Our target is a DUF4160 domain-containing protein from Rhodobacterales: MPVLVRLQYCVIAMYSNDHNPPHFHILGFDGREAEMRLANLEVAKGNVDRRAIKEAVAWAEPRLDKLKETWNDLQS

We start from this antibody Fv, its heavy chain (HC) and light chain (LC) each numbered sequentially: VH: QVQLQQSGTELMRPGASVKISCKAFGYTFTKYDMNWMKQRPGQGLDWIGYILPLFEDVTNNRKFKGKATLTVDRSSSTAYMELSSLTSEDSAVYYCARGDILTRESDYWGQGTLVTVSA VL: DIVLTQSPTYLAVSLGQRATISCRASESLLLFGLSLLHWYQQKPGQPPKLLIYRASSLQSGIPARFSGSGSRTDFTLTINPVETDDVATYYCQQGRKPPLTFGSGTKLEIK

Structure prediction before any mutation:
């Protein structure tokens, strides 16, 4: 599991050779999962607790350039 | 052969600052946390904090906030810890240790750096 | 902060016998069904060495006479049989949440 970070309400992961468009996965501690698009930080698939969504957006927003770079590295 | 190599012994005066390095070998530096621990002679272990090299995210133990500053240089696979405003209470061995991002065990440790602050 | 209480502080065991060290956490260490409690051995002048991670998983290169058990809050490190190389201080550590914390240690001696 290519974990990028463990936060208070979730884990953020990004996979090699994953489907487009660019996204990361939010893994809730209750076992629920969601995919969040890098382009707009909106959930594209699945669901997790609202606190996990809010935390993931807050963490990802200032790091979007590095996250896009990481996506590109993982798909090469 | 994972290895963490720390910088050498530091003899310091009160009020000074010191920066300890920890160079990582044998693994992808950005896939693990780097932790720092303090151990006074004959005492247990205090966790200072960890840094996630990929994003340079730092989590500090509140006990060391303002005392210890954690940084990395990804291009050289090196982690740093700077200790400021040194007192005799900072005299200890300091360890860096590679940590799992999810489960937080530290599987490889540096050899330790002795810091001695003269009274 | 999660407090880890180790017992005993000092343990003397005859060669070939079983040593048992306890670690109790002040709150559950479960995350994703994993107990985030880890055990280390430290000899004088050396860094700690990981023995057991996630309560019961044996670290590569560690002899099978070391084992770990427990869940949630109550954990045990077992050394069986005890050998002279096992004279050391043993620490538990929790990975559940920052600040990461260690037990106060258990010093093992051969009687």
């Amino acid at each position: 599991m290519p974990v990028l970070v463990r936060l208070q309400y979730c884990v953020i992961a990004m996979y090699s050779n994953d489907h487009n468009p660019p996204h990361f996965h939010i893994l809730g501690f209750d076992g629920r999962e969601a995919e969040m698009r890098l382009a707009n930080l909106e959930v594209a698939k699945g669901n997790v607790d609202r606190r996990a969504i809010k935390e993931a957006v807050a963490w990802a927003e200032p790091r979007l350039d590095k996250l896009k770079e990481t996506w590109n590295d993982l798909q090469s | 052969q994972v290895q963490l190599q720390q910088s050498g012994t530091e003899l310091m005066r009160p009020g000074a600052s010191v920066k300890i390095s920890c160079k990582a070998f044998g693994y992808t530096f950005t896939k693990y946390d780097m932790n720092w621990m303090k151990q006074r002679p004959g005492q247990g272990l205090d966790w200072i904090g960890y840094i996630l090299p990929l994003f340079e995210d730092v989590t500090n133990n509140r006990k060391f906030k303002g005392k210890a500053t954690l940084t990395v240089d990804r291009s050289s696979s090196t982690a740093y810890m700077e200790l400021s405003s040194l007192t005799s209470e900072d005299s200890a061995v300091y360890y860096c240790a590679r940590g799992d991002i999810l489960t937080r065990e530290s599987d490889y440790w540096g050899q330790g750096t002795l810091v001695t602050v003269s009274a | 902060d999660i407090v880890l209480t180790q017992s005993p502080t000092y343990l003397a065991v005859s060669l070939g016998q079983r040593a048992t060290i306890s670690c109790r956490a002040s709150e559950s260490l479960l995350l994703f069904g994993l107990s985030l409690l880890h055990w280390y051995q430290q000899k004088p002048g050396q860094p700690p060495k990981l023995l057991i991670y996630r309560a019961s998983s044996l670290q590569s290169g560690i002899p099978a006479r070391f084992s770990g058990s427990g869940s949630r809050t109550d954990f045990t490190l077992t050394i069986n049989p005890v050998e002279t190389d096992d004279v050391a201080t043993y620490y538990c550590q929790q990975g559940r949440k920052p600040p990461l914390t260690f037990g106060s240690g258990t010093k093992l001696e051969i009687k």

None of these binders has been made or tested, so every structure and binding effect is a prediction.

Trial 1 is LC L36F, at a leucine that only grazes target R6. The variant is predicted to bind worse, so the starting design remains the current lead. The phenylalanine rests against R6, as HC R104 now does, while LC L31 loses that contact. The ring may be displacing a useful neighbor.

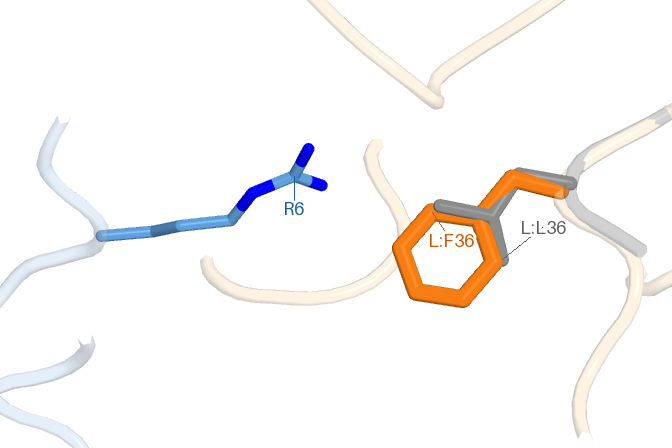
LC L36F beside target R6, with the old side chain gray, the new one orange and the target blue. Each close-up shows one of several predicted models, with close polar atoms joined by dashes; only those that persist from model to model count as bonds in the text.

Trial 2, HC L52T, replaces a leucine lying against target V5. Predicted binding is about the same, and we keep the current lead. Threonine gives up V5 and just brushes target L4, which suggests that this particular V5 contact is dispensable.

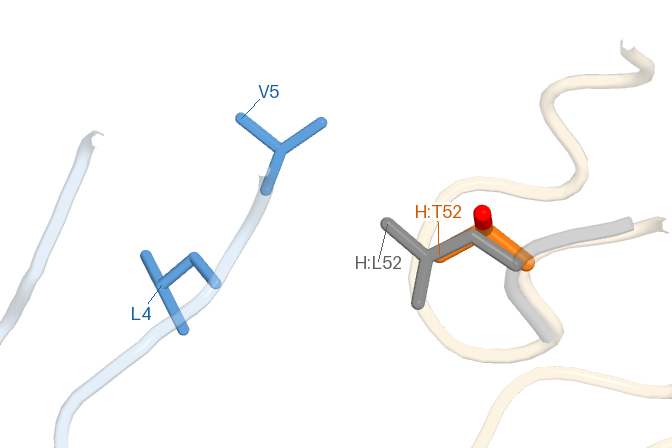
HC L52T with target L4 and V5.

Trial 3 pairs HC L52Y with HC I101L. Both original residues touch target V5, and the isoleucine also touches V3. This pair is predicted to bind worse. The tyrosine meets target L4 and hydrogen-bonds to its backbone, while the new leucine keeps only V3. Uncovering the hydrophobic V5 may contribute, though we cannot separate the mutations here.

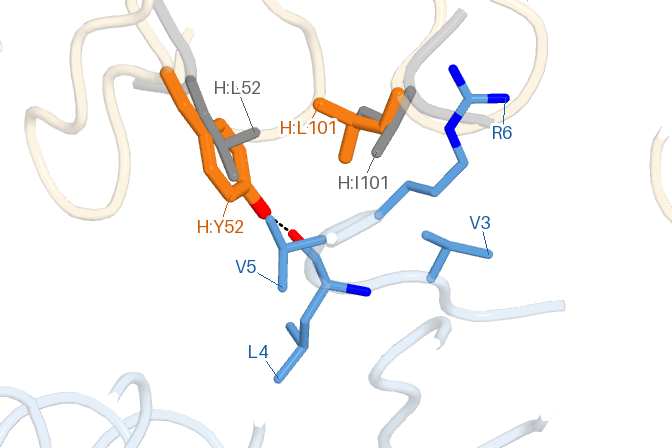
HC L52Y and I101L with target V3, L4, V5 and R6.

Trial 4 is HC F55L. This phenylalanine nestles among target L4, W59, R63, K66 and L67. With leucine, the design is predicted to bind far worse. No reliable bound structure emerges, so we have no new contacts to inspect, but a smaller side chain plausibly fails to fill this largely helical site.

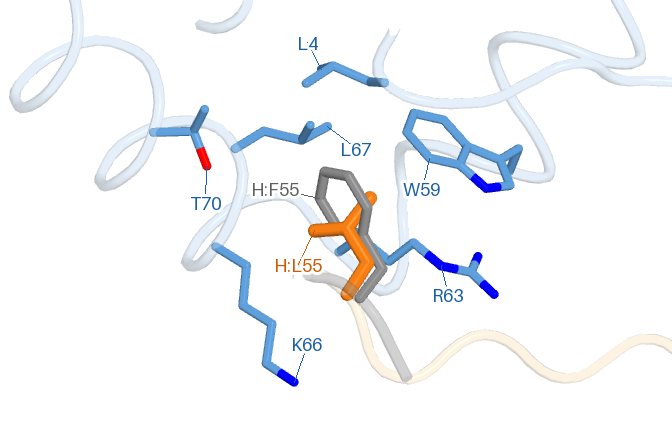
HC F55L with target L4, W59, R63, K66 and L67.

In trial 5 we have HC D57N and LC L31T. The aspartate forms a salt bridge with target R63 and a hydrogen bond to W59; the leucine lies against target R6 and F29. The result is predicted to bind worse. Asparagine hydrogen-bonds to both partners but has no charge, and threonine retains only F29. Losing either the charge pair or the R6 contact could be responsible.

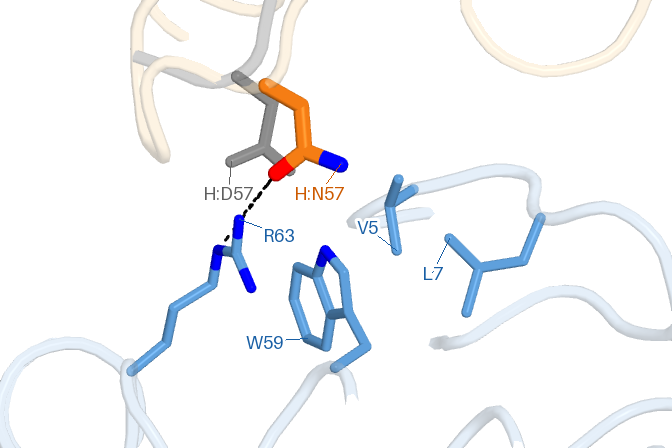
HC D57N with target W59 and R63.

Trial 6 combines LC F32Y and LC G95R. The phenylalanine touches target V11, G28 and F29, and the glycine backbone hydrogen-bonds to target R6. The combination is predicted to bind worse. Arginine preserves the backbone bond, while tyrosine leaves V11 and G28 and bonds to the backbone of target F29 and D30. That shift may be costly, as may extra positive charge near R6.

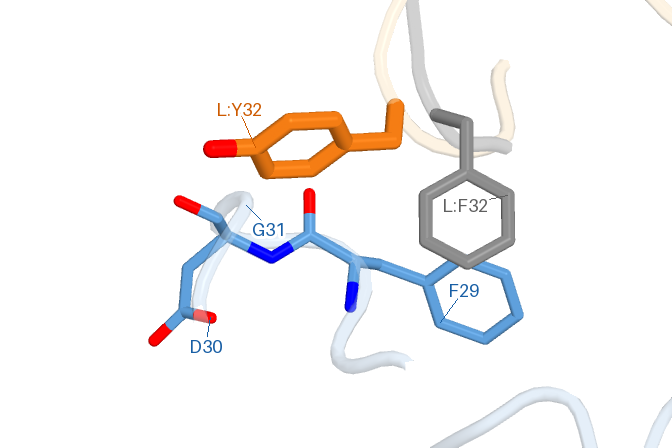
LC F32Y with target F29, D30 and G31, the old binder overlaid on the new pose.

Trial 7, LC F32M, changes only that phenylalanine against target V11, G28 and F29. This design is predicted to bind better and becomes the current lead. Methionine keeps just F29, so the contacts alone do not explain the gain. Perhaps a flexible hydrophobic chain fits this loop more comfortably than a rigid ring.

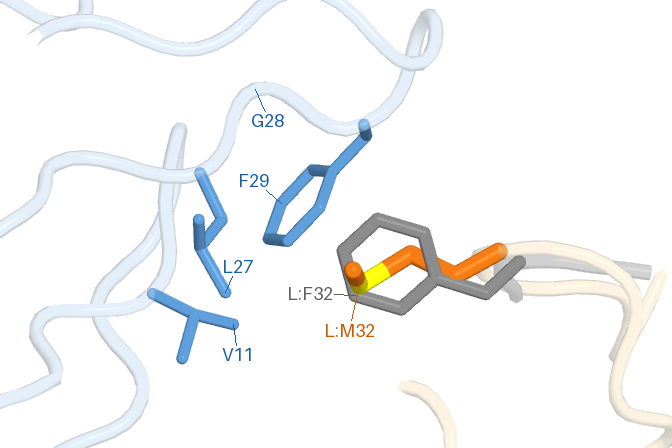
LC F32M with target V11, L27, G28 and F29.

Trial 8 brings HC L54Y and LC L36V. The HC leucine skims target L4, K66 and T70, and the LC leucine skims R6. The variant is predicted to bind worse than the current lead. Tyrosine leans on K66 and hydrogen-bonds to T70, while valine makes no lasting contact. The added interactions apparently fail to offset some cost, perhaps the ring's bulk or the shorter LC side chain.

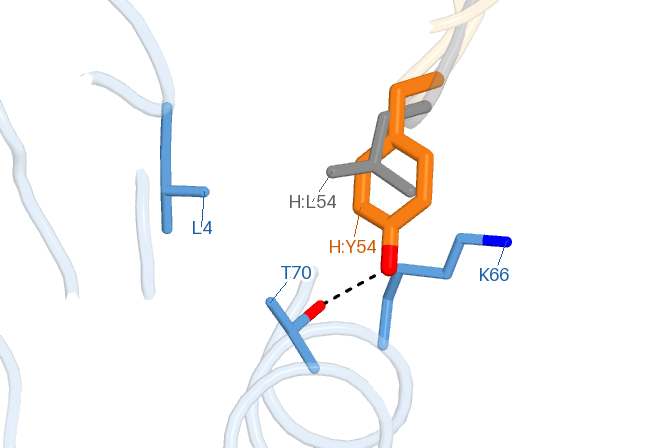
HC L54Y with target L4, K66 and T70.

Trial 9 is HC L52N with HC L54N, replacing the leucine on target V5 and the one skimming L4, K66 and T70. Predicted binding hardly moves, and neither mutation is kept. HC N52 hydrogen-bonds to the backbone of target L4, and HC N54 to target K66. These bonds may only repay the lost hydrophobic contact, or the mutations may cancel.

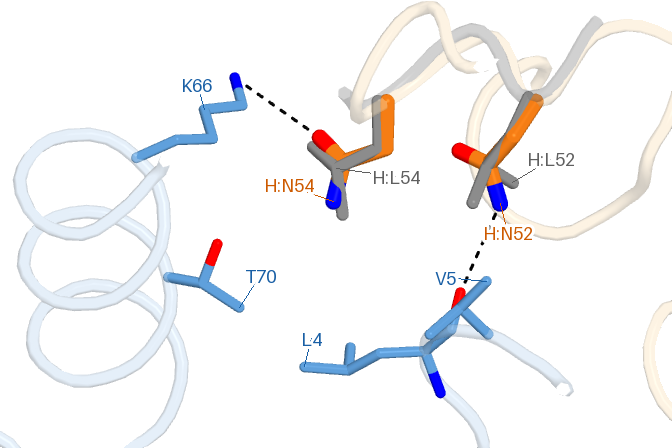
HC L52N and L54N with target L4, V5, K66 and T70.

For trial 10, take LC R96H and LC P98L. The arginine's backbone hydrogen-bonds to target R6, and the proline has no stable contact with the target. The design is predicted to bind better, so both join the current lead. Histidine keeps the backbone bond, leucine stays off the target, and HC L102 stops resting against R6. Less positive charge near R6 could help, as could a loop freed from proline.

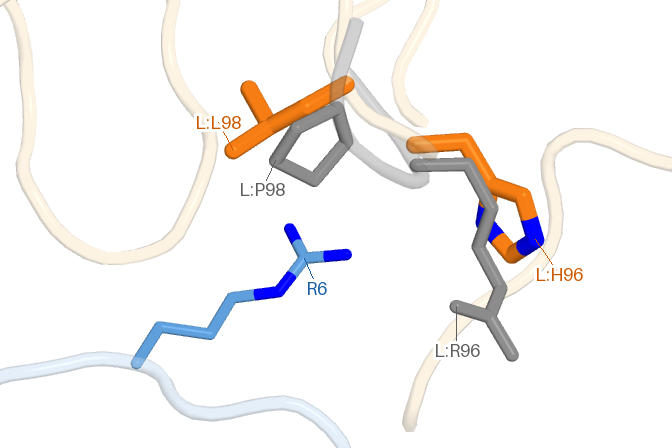
LC R96H and P98L with target R6.

Trial 11 joins HC F55W to HC R104Y. The phenylalanine sits among target L4, W59, R63, K66 and L67, while the arginine lies against the like-charged target R6. This one is predicted to bind worse. Tryptophan keeps those neighbors and adds a hydrogen bond to the L4 backbone; tyrosine stays on R6, but LC L31 loses it. Either bulky ring might disturb the surrounding fit.

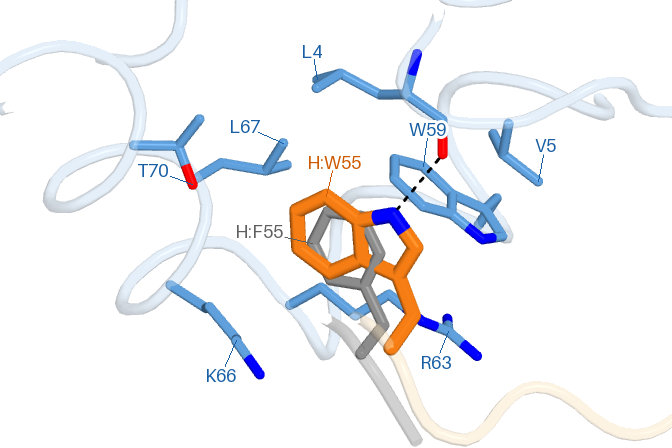
HC F55W with target L4, W59, R63, K66 and L67.

Trial 12, HC D33N, alters an aspartate with no persistent target contact. It is predicted to bind about equally well, and the current lead stands. Asparagine also stays clear of the target, so this charge probably matters little.

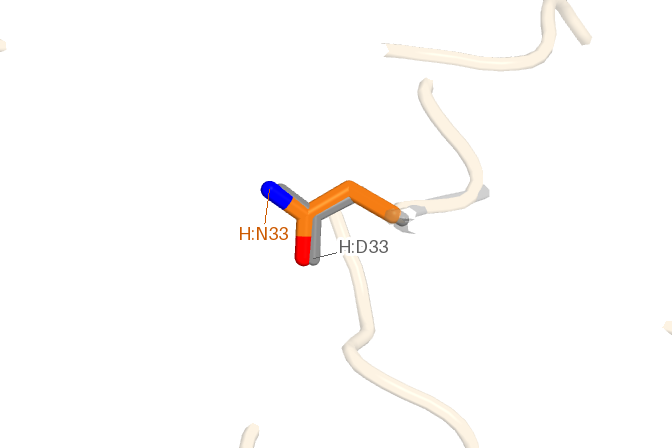
HC D33N, with no target residue near enough to draw.

Trial 13 takes HC L52Y alone, at the leucine on target V5. The design is predicted to bind far worse. Tyrosine again touches target L4 and bonds to its backbone, but HC F55 loses L4 and HC L102 loses target V11. The large ring seems to win its contacts at its neighbors' expense.

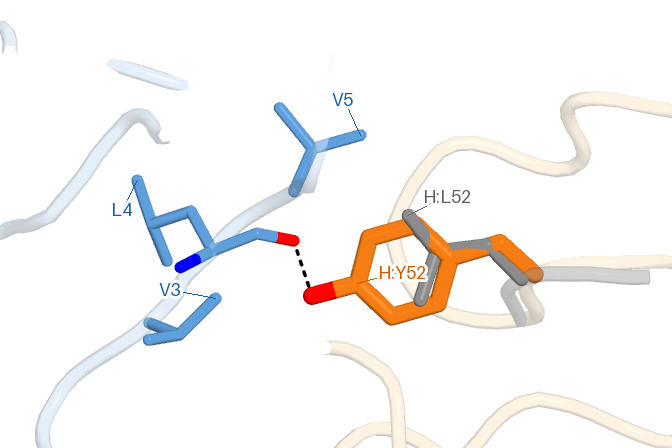
HC L52Y with target V3, L4 and V5.

Trial 14 is HC L52A plus HC D57V, changing that same leucine on V5 and the aspartate that engages target W59 and R63. Together they give a design predicted to bind far worse. Alanine falls short of the target, and valine merely brushes R63. Losing the salt bridge and hydrogen bond is a likely cause, consistent with trial 5, though alanine may share the blame.

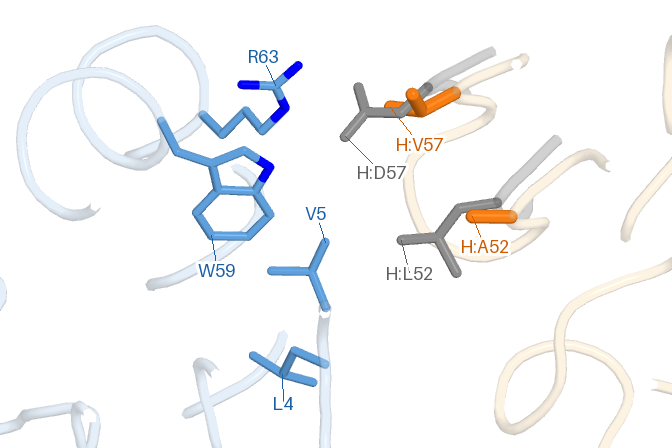
HC L52A and D57V with target L4, V5, W59 and R63.

Trial 15 couples HC L52N with HC P53V. The leucine touches target V5, and the proline has no regular partner on the target. This variant is predicted to bind better and takes over as the current lead. Asparagine bonds to the target L4 backbone, valine stays out of contact, and HC D57 loses its bond to target W59. Since the same asparagine brought no net gain in trial 9, replacing the proline or retaining HC L54 may matter.

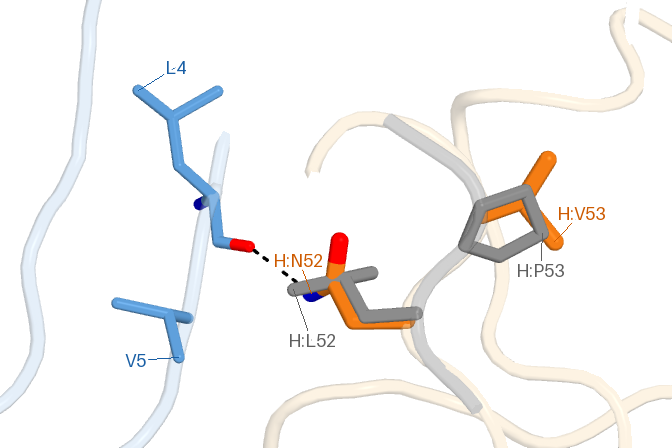
HC L52N and P53V with target L4 and V5.

Trial 16 introduces HC L102V and LC L31R. The HC leucine touches target V11 and uses its backbone to bond to R6; the LC leucine lies against target R6 and F29. The pair is predicted to bind worse and is dropped. Valine keeps its position's contacts and adds target V3, while arginine keeps F29 but brings positive charge beside R6. Repulsion is a plausible explanation.

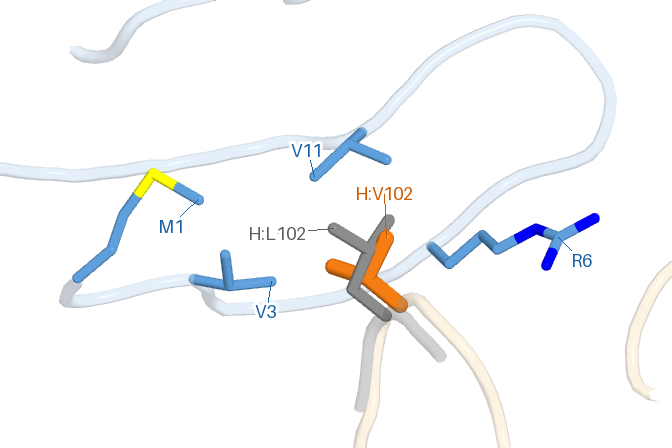
HC L102V with target M1, V3, R6 and V11.

So the best design comes from trial 15, carrying HC L52N and P53V along with LC F32M, R96H and P98L. It has a confidently modelled interface and is predicted to bind far better than the start.

Here is its sequence: VH: QVQLQQSGTELMRPGASVKISCKAFGYTFTKYDMNWMKQRPGQGLDWIGYINVLFEDVTNNRKFKGKATLTVDRSSSTAYMELSSLTSEDSAVYYCARGDILTRESDYWGQGTLVTVSA VL: DIVLTQSPTYLAVSLGQRATISCRASESLLLMGLSLLHWYQQKPGQPPKLLIYRASSLQSGIPARFSGSGSRTDFTLTINPVETDDVATYYCQQGHKLPLTFGSGTKLEIK

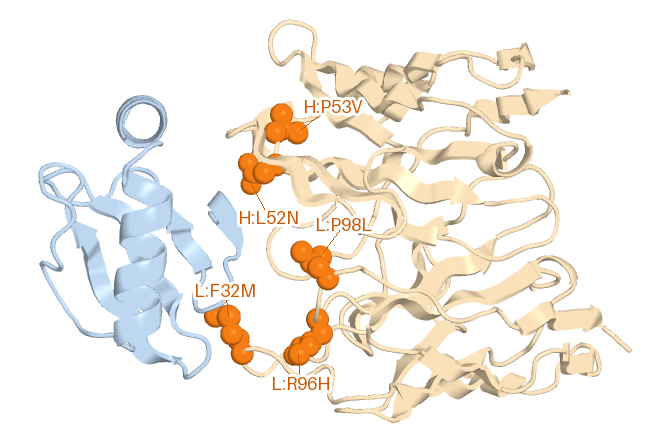
The whole final complex, with the target pale blue, the binder pale orange and the mutated side chains as orange spheres.

What does this target want from a binder? At its helical site, the predictions favor phenylalanine at HC 55, against target L4, W59, R63, K66 and L67, and aspartate at HC 57 to pair with R63. Along the target's strand, they favor hydrophobic HC I101 over V3, L4 and V5, and accept a compact polar residue at HC 52, with asparagine doing best beside HC V53. At target F29, they favor leucine at LC 31 and methionine at LC 32.

Target R6 is held by the backbones of HC L102, LC G95 and LC H96, the last arriving together with LC L98. Designs that add arginine nearby are predicted to bind worse, though each carries a second mutation. The predictions also argue against shrinking HC 55, neutralizing HC 57, or putting a large ring at HC 52 or LC 36. Added contacts often come with worse predicted binding here, so always check what the neighboring residues give up.